Fitting a minibinder to a Straboviridae macro domain

A tyrosine stands at the start of a helix on this target, a macro domain-containing protein from Straboviridae. Beside it lie an aspartate and a glycine, and a nearby helix offers greasy side chains and a lysine. Our starting minibinder, 65 residues long, reaches across both helices.

The target sequence: MIIKEIDGDIVQLFREGNKIAHGCNCFHTMGAGVAGQLAKAFPGILKADKTHWPKGDLSKLGNYGSYYKHDAGYCFNLYTQYEPGPNVDYGAIANSFSKLNEMYVTTYSTPEIYIPKIGAGIAGGDWDIISKLINAVTPNLDIIVVNYKAY

The starting binder: MAVLDVKNLEELIRFMASFPGFPALGRELHEKAEGMTPEEQREALREGVRLLNEKFKDADLVFRV

Structure prediction before any mutation:
């Protein structure tokens, strides 16, 4: 569940060895927002997206992919919308977070995962709805919401 | 209280995939959806939303057709 909200930089948090997650479309585009910043700093994030599924593959929607960088951390690509732009999919948000949570159901520790306000920016979603969906499906995750701050 | 509109049967099926106790019903609806009339789809949507609201009545979230 969401346990706190901080000011920060999710790209720097990943660089520091943390686990992060961010929202993706199914068309291999990471040109803007948090996804664009991550792909620019760590091209392997977009390469993992392109390697695991074909462009426009509907089976991505509601799933997630993972990327590990040995001198950074883990990045989870959550497929929270089909097409780019203001096309948030609330079901895909719920499903992608539920699948991520399932990876940790049997652990005795609850991992910390840093996220932006997924779906609330360019995707056009309502964060009040999104945050409650996330909390309903992530009992095994400690989620930290990161508000971008340049400092 | 947040309100989540569920626009169609496809969106309902996606929510059911993520909520405990619903994945089997979601798969059944997915397999049957192309054989349903528009009225059958609307009825299945209303019933599915009712079930989600019953299951998650304490979650500060309401599903709405």
């Amino acid at each position: 569940m969401i346990i706190k909200e901080i000011d920060g930089d999710i790209v720097q948090l990943f660089r520091e060895g943390n686990k992060i997650a961010h929202g993706c479309n199914c068309f291999h585009t990471m040109g803007a927002g948090v996804a664009g910043q991550l792909a620019k700093a760590f091209p392997g994030i977009l390469k993992a997206d392109k390697t695991h599924w074909p462009k426009g593959d509907l089976s991505k929607l509601g799933n997630y992919g993972s990327y590990y960088k040995h001198d950074a951390g883990y990045c989870f690509n959550l497929y929270t919308q089909y097409e780019p732009g203001p096309n948030v999919d609330y079901g895909a948000i719920a499903n992608s977070f539920s699948k991520l949570n399932e990876m940790y159901v049997t652990t005795y520790s609850t991992p910390e995962i840093y996220i932006p306000k997924i779906g609330a920016g360019i995707a056009g979603g309502d964060w009040d709805i999104i945050s409650k969906l996330i909390n309903a499906v992530t009992p095994n995750l400690d989620i930290i919401v990161v508000n971008y701050k340049a400092y | 209280m947040a309100v989540l509109d569920v626009k169609n049967l496809e969106e309902l099926i996606r929510f059911m995939a993520s909520f405990p106790g619903f994945p089997a019903l979601g798969r059944e609806l997915h397999e049957k959806a192309e054989g349903m009339t528009p009225e059958e789809q609307r009825e299945a949507l209303r019933e599915g939303v009712r079930l989600l609201n019953e299951k998650f009545k304490d979650a500060d979230l309401v599903f709405r057709v």

All the structures and binding effects here are computed, and none is measured. Each mutant is built on and compared with the reference, the best design up to that point.

We begin with binder Leu4 to Val and Phe15 to Met. Both original residues rest on target Tyr90 and Leu133, with Leu4 also reaching Ile129 and Phe15 reaching Gly91. The predicted call is reduced binding. No reliable pose emerges, perhaps because a shorter branch and a flexible chain cover this hydrophobic patch poorly.

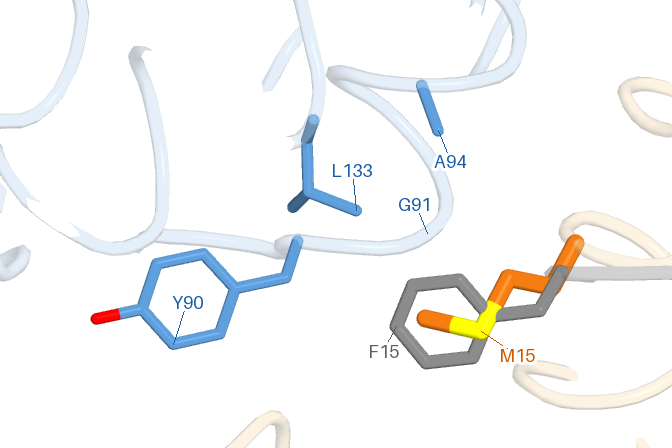
Phe15 to Met near target Tyr90, Gly91, Ala94 and Leu133, with the old side chain gray, the new one orange and target residues blue. Each close-up shows one of several predicted models, with close polar atoms joined by dashes; a bond that most other predictions lack is treated as absent in the text.

Next is Ser18 to Ala. This serine, in the binder's first helix, lies against target Ala94 and Asn95 and makes a backbone hydrogen bond to Ser98. Our model estimates diminished binding. The binder cannot be placed with confidence, so the contacts offer no explanation.

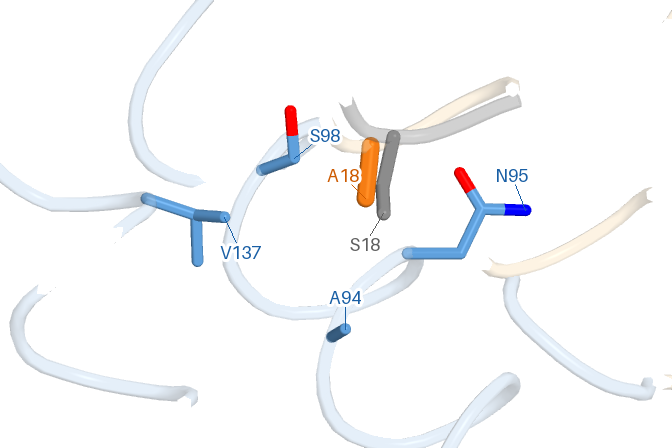
Ser18 to Ala near target Ala94, Asn95, Ser98 and Val137.

Now Phe15 to Met comes alone, replacing the ring that meets target Tyr90, Gly91 and Leu133. The expected effect on affinity is detrimental, again without a trustworthy pose. A flat, rigid ring probably suits the exposed surface over a glycine better than methionine does.

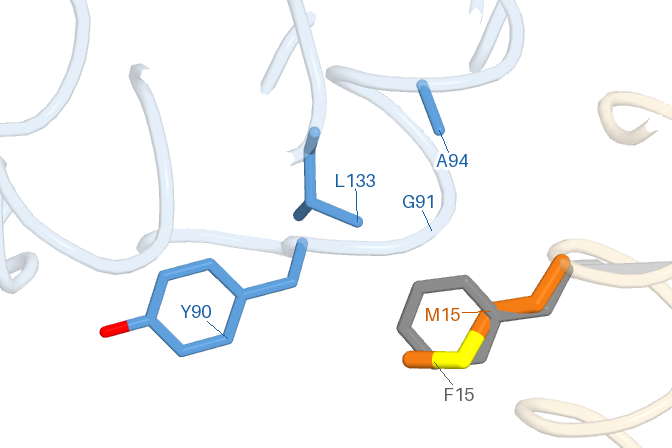
Phe15 to Met beside target Tyr90, Gly91, Ala94 and Leu133.

One mutant combines Ala2 to Ser, Ser18 to Ala and Pro23 to Arg. Ala2 touches target Asp128, Ile129 and Lys132, Ser18 sits by Ala94, Asn95 and Ser98, and Pro23 has no lasting contact. The result is predicted to be superior and becomes the reference. Ser2 hydrogen-bonds to target Lys132, as does binder Asp60 through a new backbone bond, while Arg23 forms a salt bridge with target Glu102. Ala18 keeps the serine's contacts. Since it fared worse alone, its companions may supply the gain.

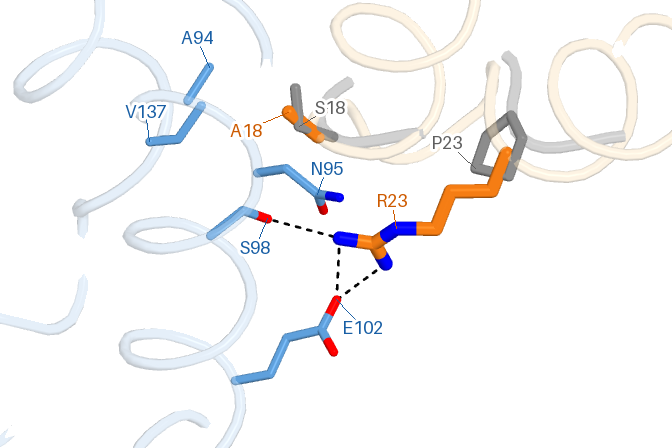
Ser18 to Ala and Pro23 to Arg near target Ala94, Asn95, Ser98 and Glu102.

Ser2 to Thr adds a methyl to the first-strand residue bonded to target Lys132. The prediction is weaker binding. Thr2 hydrogen-bonds to both Asp128 and Lys132 and leans on Ile129, but binder Arg14 loses touch with target Leu61. Extra local contacts may come at a cost across the interface.

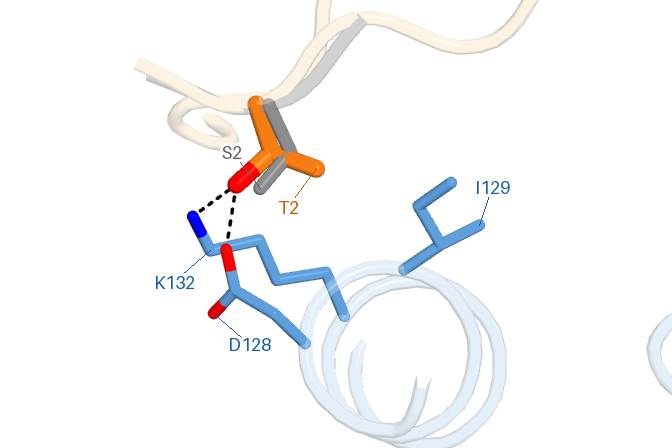
Ser2 to Thr near target Asp128, Ile129 and Lys132.

Ala17 to Gln, Arg23 to Lys and Asp60 to Gln come together. Ala17 grazes target Asn95, Arg23 pairs with Glu102, and Asp60, in a loop, holds Lys132 by a salt bridge and a backbone hydrogen bond. We estimate a drop in binding. Gln17 and Lys23 preserve the old contacts, whereas neutral Gln60 merely rests on Lys132. The lost charge pair is the likeliest cause, though it is not tested alone.

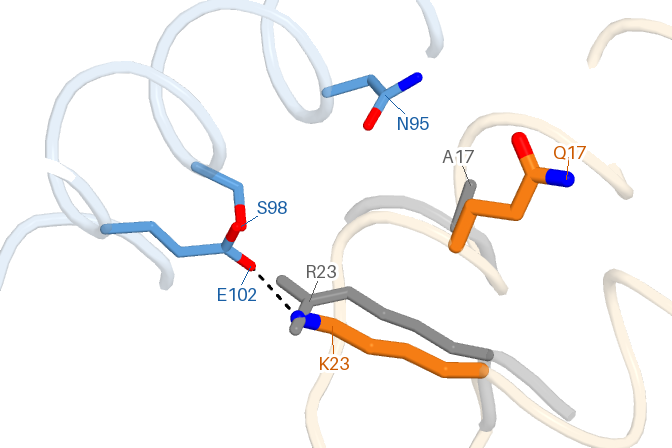
Arg23 to Lys and Ala17 to Gln near target Asn95, Ser98 and Glu102.

Arg14 to Asn changes a first-helix residue that lies along target Leu61, Asp89 and Gly91 and forms a salt bridge with Asp89. Computed affinity suffers. Asn14 only brushes Asp89 and Gly91, apparently lacking both the reach and the charge.

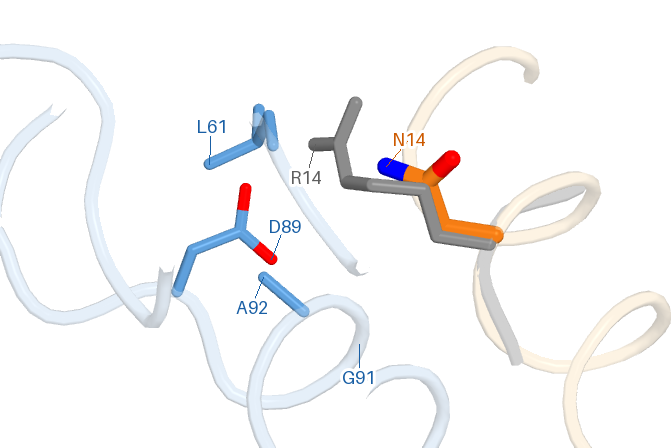
Arg14 to Asn near target Leu61, Asp89, Gly91 and Ala92.

Glu10 to Gly removes a first-helix side chain with no steady target contact. This mutant is predicted to outdo the reference and replaces it. Gly10 makes no steady contact either, leaving the gain unexplained.

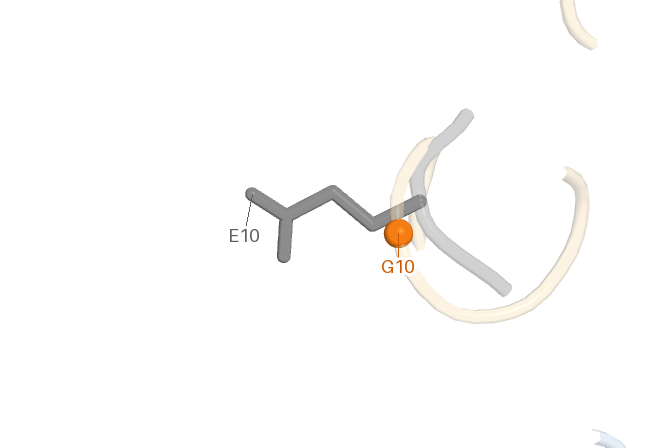
Glu10 to Gly, with no target residue close enough to draw.

Met1 to Phe is paired with Asp60 to Val. Met1 skims target Lys132, while Asp60 grips it. The predicted call is greatly reduced binding. Neither new residue keeps hold of the target, the pose shifts, and binder Leu4 and Phe56 leave target Leu133. As with Gln60, losing the negative charge is a plausible cause, although Phe1 may contribute.

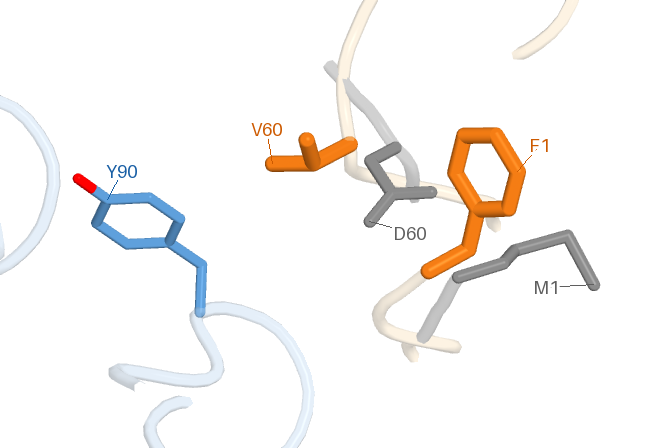
Asp60 to Val and Met1 to Phe, with the old binder laid onto the new pose and target Tyr90 drawn.

Glu11 to Ser takes away a first-helix negative charge that sits close to the like charge of target Asp89. Our model estimates poorer binding. Ser11 hardly reaches Asp89 and Gly91. Binder Ser2 and Ala18 gain packing, but Arg14 loses its packing on Asp89, and Phe56 leaves target Leu133 and Ala136. The glutamate may help seat the binder despite the repulsion.

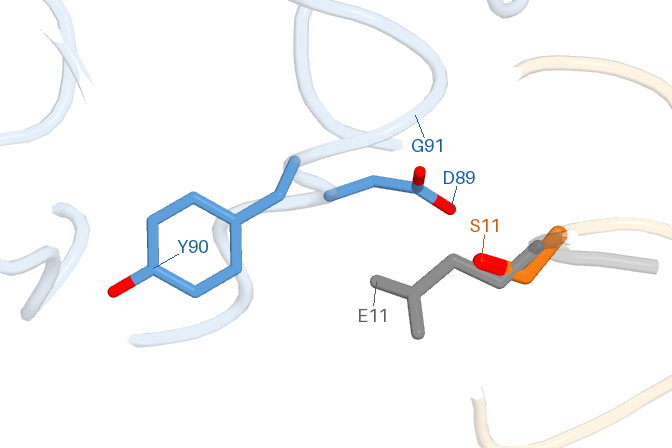
Glu11 to Ser near target Asp89, Tyr90 and Gly91.

Asp5 to Lys and Leu61 to Ile alter the binder's two strands. Asp5 has no regular partner on the target, while binder Leu61 contacts target Ile129 and Leu133. The expected effect on affinity is beneficial, and both are carried forward. Lys5 stays clear, and Ile61 now lies on Lys132 and Leu133. Binder Leu4 loses target Leu133, and Phe19 loses Val137. Isoleucine suits strands and may fit better, but the credit cannot be divided.

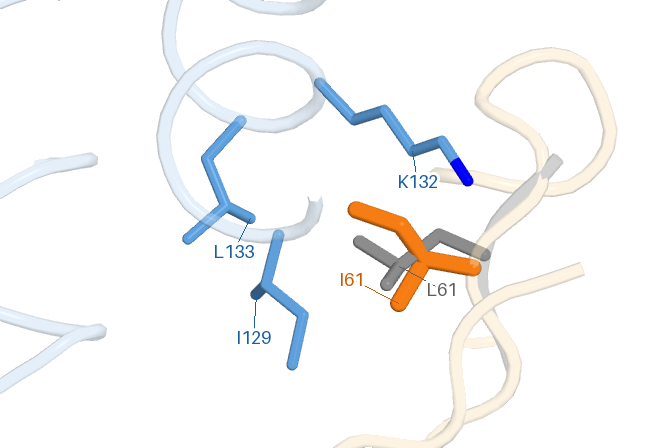
Binder Leu61 to Ile near target Ile129, Lys132 and Leu133.

Phe22 to Leu trims a second-helix residue that does not consistently touch the target. The mutant is predicted to bind better and becomes the reference. Leu22 also stays off the target, so any benefit may arise within the binder.

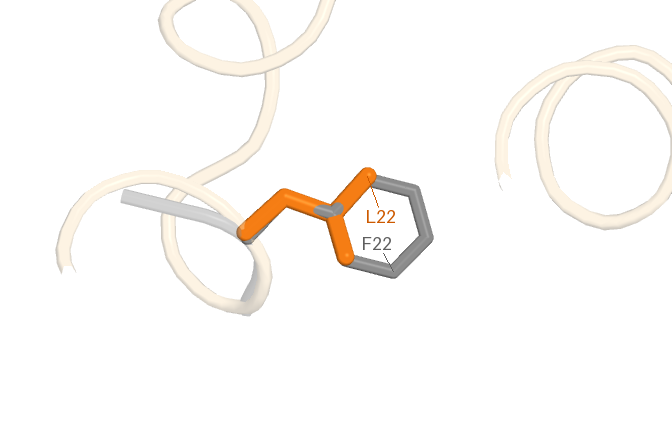
Phe22 to Leu, with no target residue near enough to show.

Glu11 to Asp comes with Ala59 to Glu. In the current reference, Glu11 sits near target Asp89 and hydrogen-bonds to the backbone of Tyr90, while Ala59 lightly touches Lys132 and Ala136. The prediction is much weaker binding. Glu59 settles on Ala136, and Asp11 keeps the repulsion without the hydrogen bond, probably being too short. Binder Lys7 also loses its bond to the backbone of target Val88. Either substitution could be responsible.

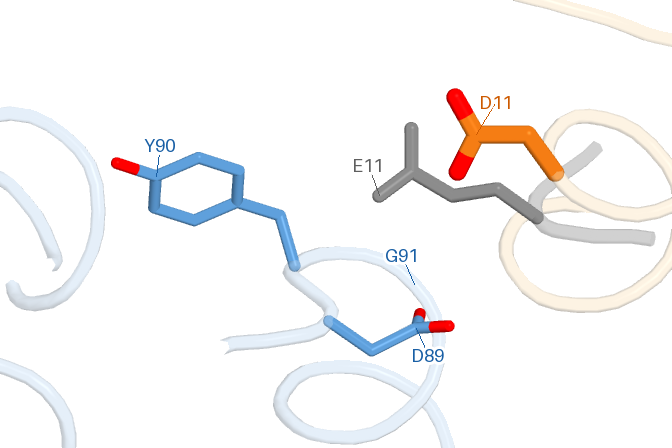
Glu11 to Asp near target Asp89, Tyr90 and Gly91.

Ala18 to Tyr puts a ring where a methyl meets target Ala94, beside the backbone bond to Ser98. We estimate a large loss of binding. Tyr18 trades both contacts for Asn95, and binder Lys7 and Glu11 lose their bonds to the target backbone. The ring likely wedges the two helices apart.

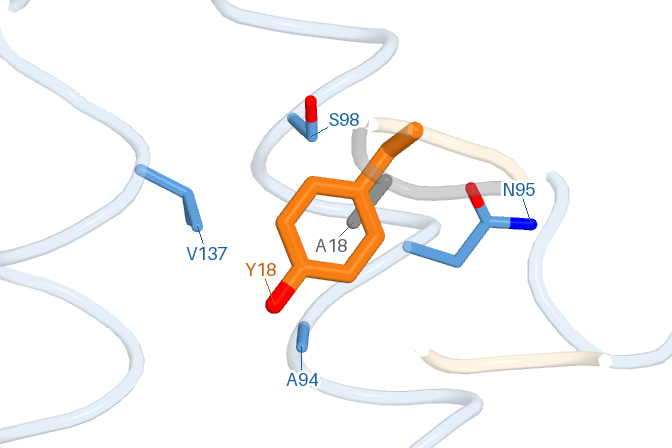
Ala18 to Tyr near target Ala94, Asn95, Ser98 and Val137.

Gly21 to Glu and Leu25 to Lys change second-helix positions with no sustained target contact. Essentially no effect on affinity is expected, and the reference stays. Both new charges remain away from the target, which probably explains the tolerance.

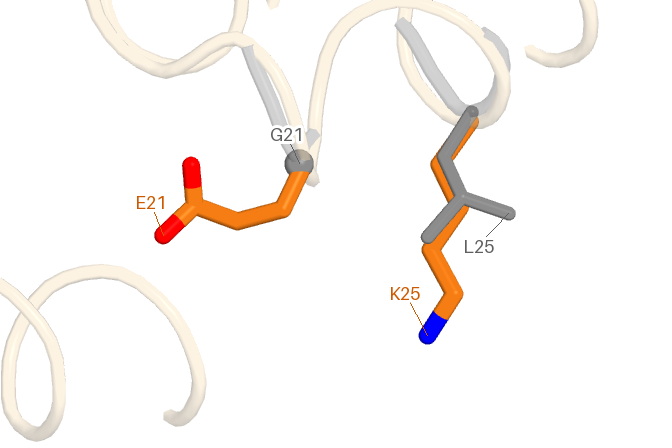
Gly21 to Glu and Leu25 to Lys, with no target residue in drawing range.

Another mutant joins Glu11 to Ala, Arg14 to His and Ile61 to Asn. Glu11 bonds to the backbone of target Tyr90, Arg14 pairs with Asp89, and Ile61 covers Lys132 and Leu133. The predicted binding is far inferior. Ala11 and Asn61 lose hold of the target. His14 touches Gly91 and makes a backbone bond to Asn95, but the salt bridge is gone. Several anchors vanish together, so none can take the blame alone.

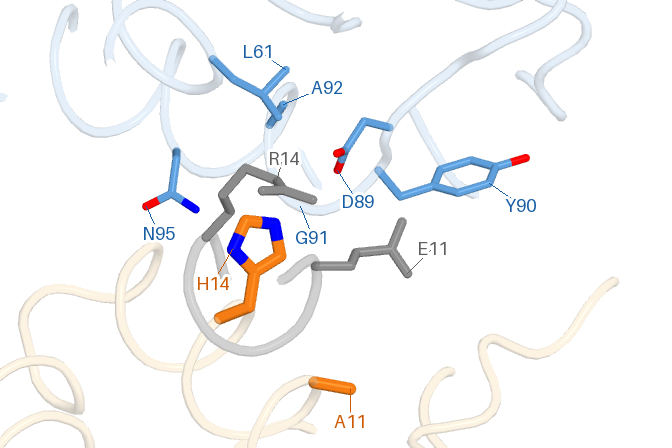
Arg14 to His and Glu11 to Ala near target Leu61, Asp89, Tyr90, Gly91 and Asn95.

Val3 to Thr adds a hydroxyl to a first-strand residue that just brushes target Ile129. Predicted binding is about the same, and the reference is kept. Thr3 is similar in shape and makes the same glancing contact.

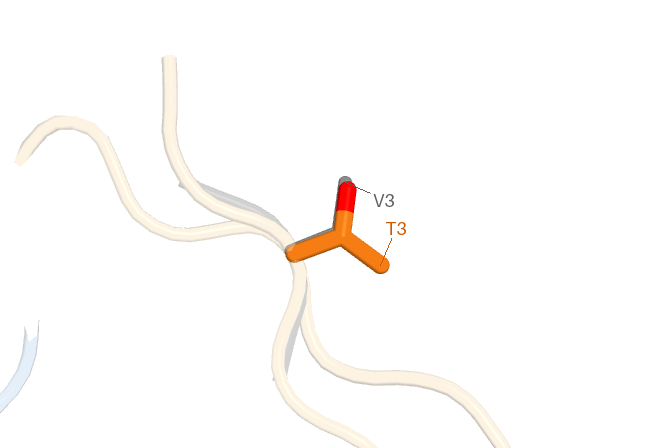
Val3 to Thr, with no target residue close enough to appear.

The best design therefore carries Ala2 to Ser, Asp5 to Lys, Glu10 to Gly, Ser18 to Ala, Phe22 to Leu, Pro23 to Arg and Leu61 to Ile. It is predicted to bind far better than the start, with a confidently modelled interface.

Its sequence: MSVLKVKNLGELIRFMAAFPGLRALGRELHEKAEGMTPEEQREALREGVRLLNEKFKDADIVFRV

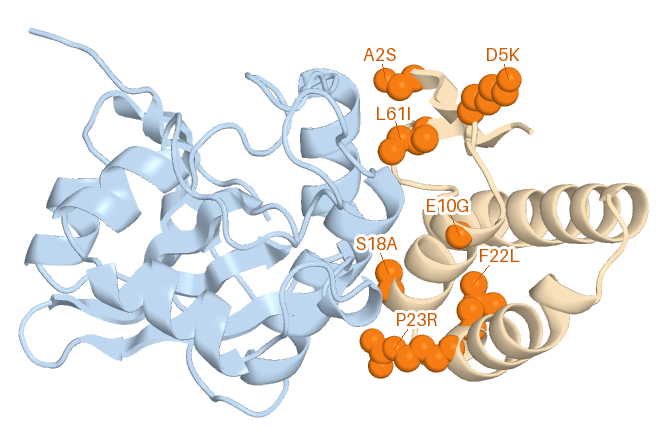
The final complex, with the target pale blue, the binder pale orange and side chains that differ from the start as orange spheres.

For this target, the predictions favor a hydrophobic core flanked by charge pairs. Binder Phe15 supplies a ring over target Tyr90, Gly91, Ala94 and Leu133, while Leu4, Phe56 and Ile61 extend the greasy cover to Ile129, Ala136 and Val137. Around them, binder Arg14 meets target Asp89, Arg23 meets Glu102, and Asp60 and Ser2 meet Lys132. Binder Lys7 and Glu11 reach the target backbone at Val88 and Tyr90, and position 18 needs to stay small.

The predictions argue against bulk at binder position 18, methionine at 15, threonine at 2 and a shorter side chain at 11. Designs that give up the charge at 14 or 60 also fare worse.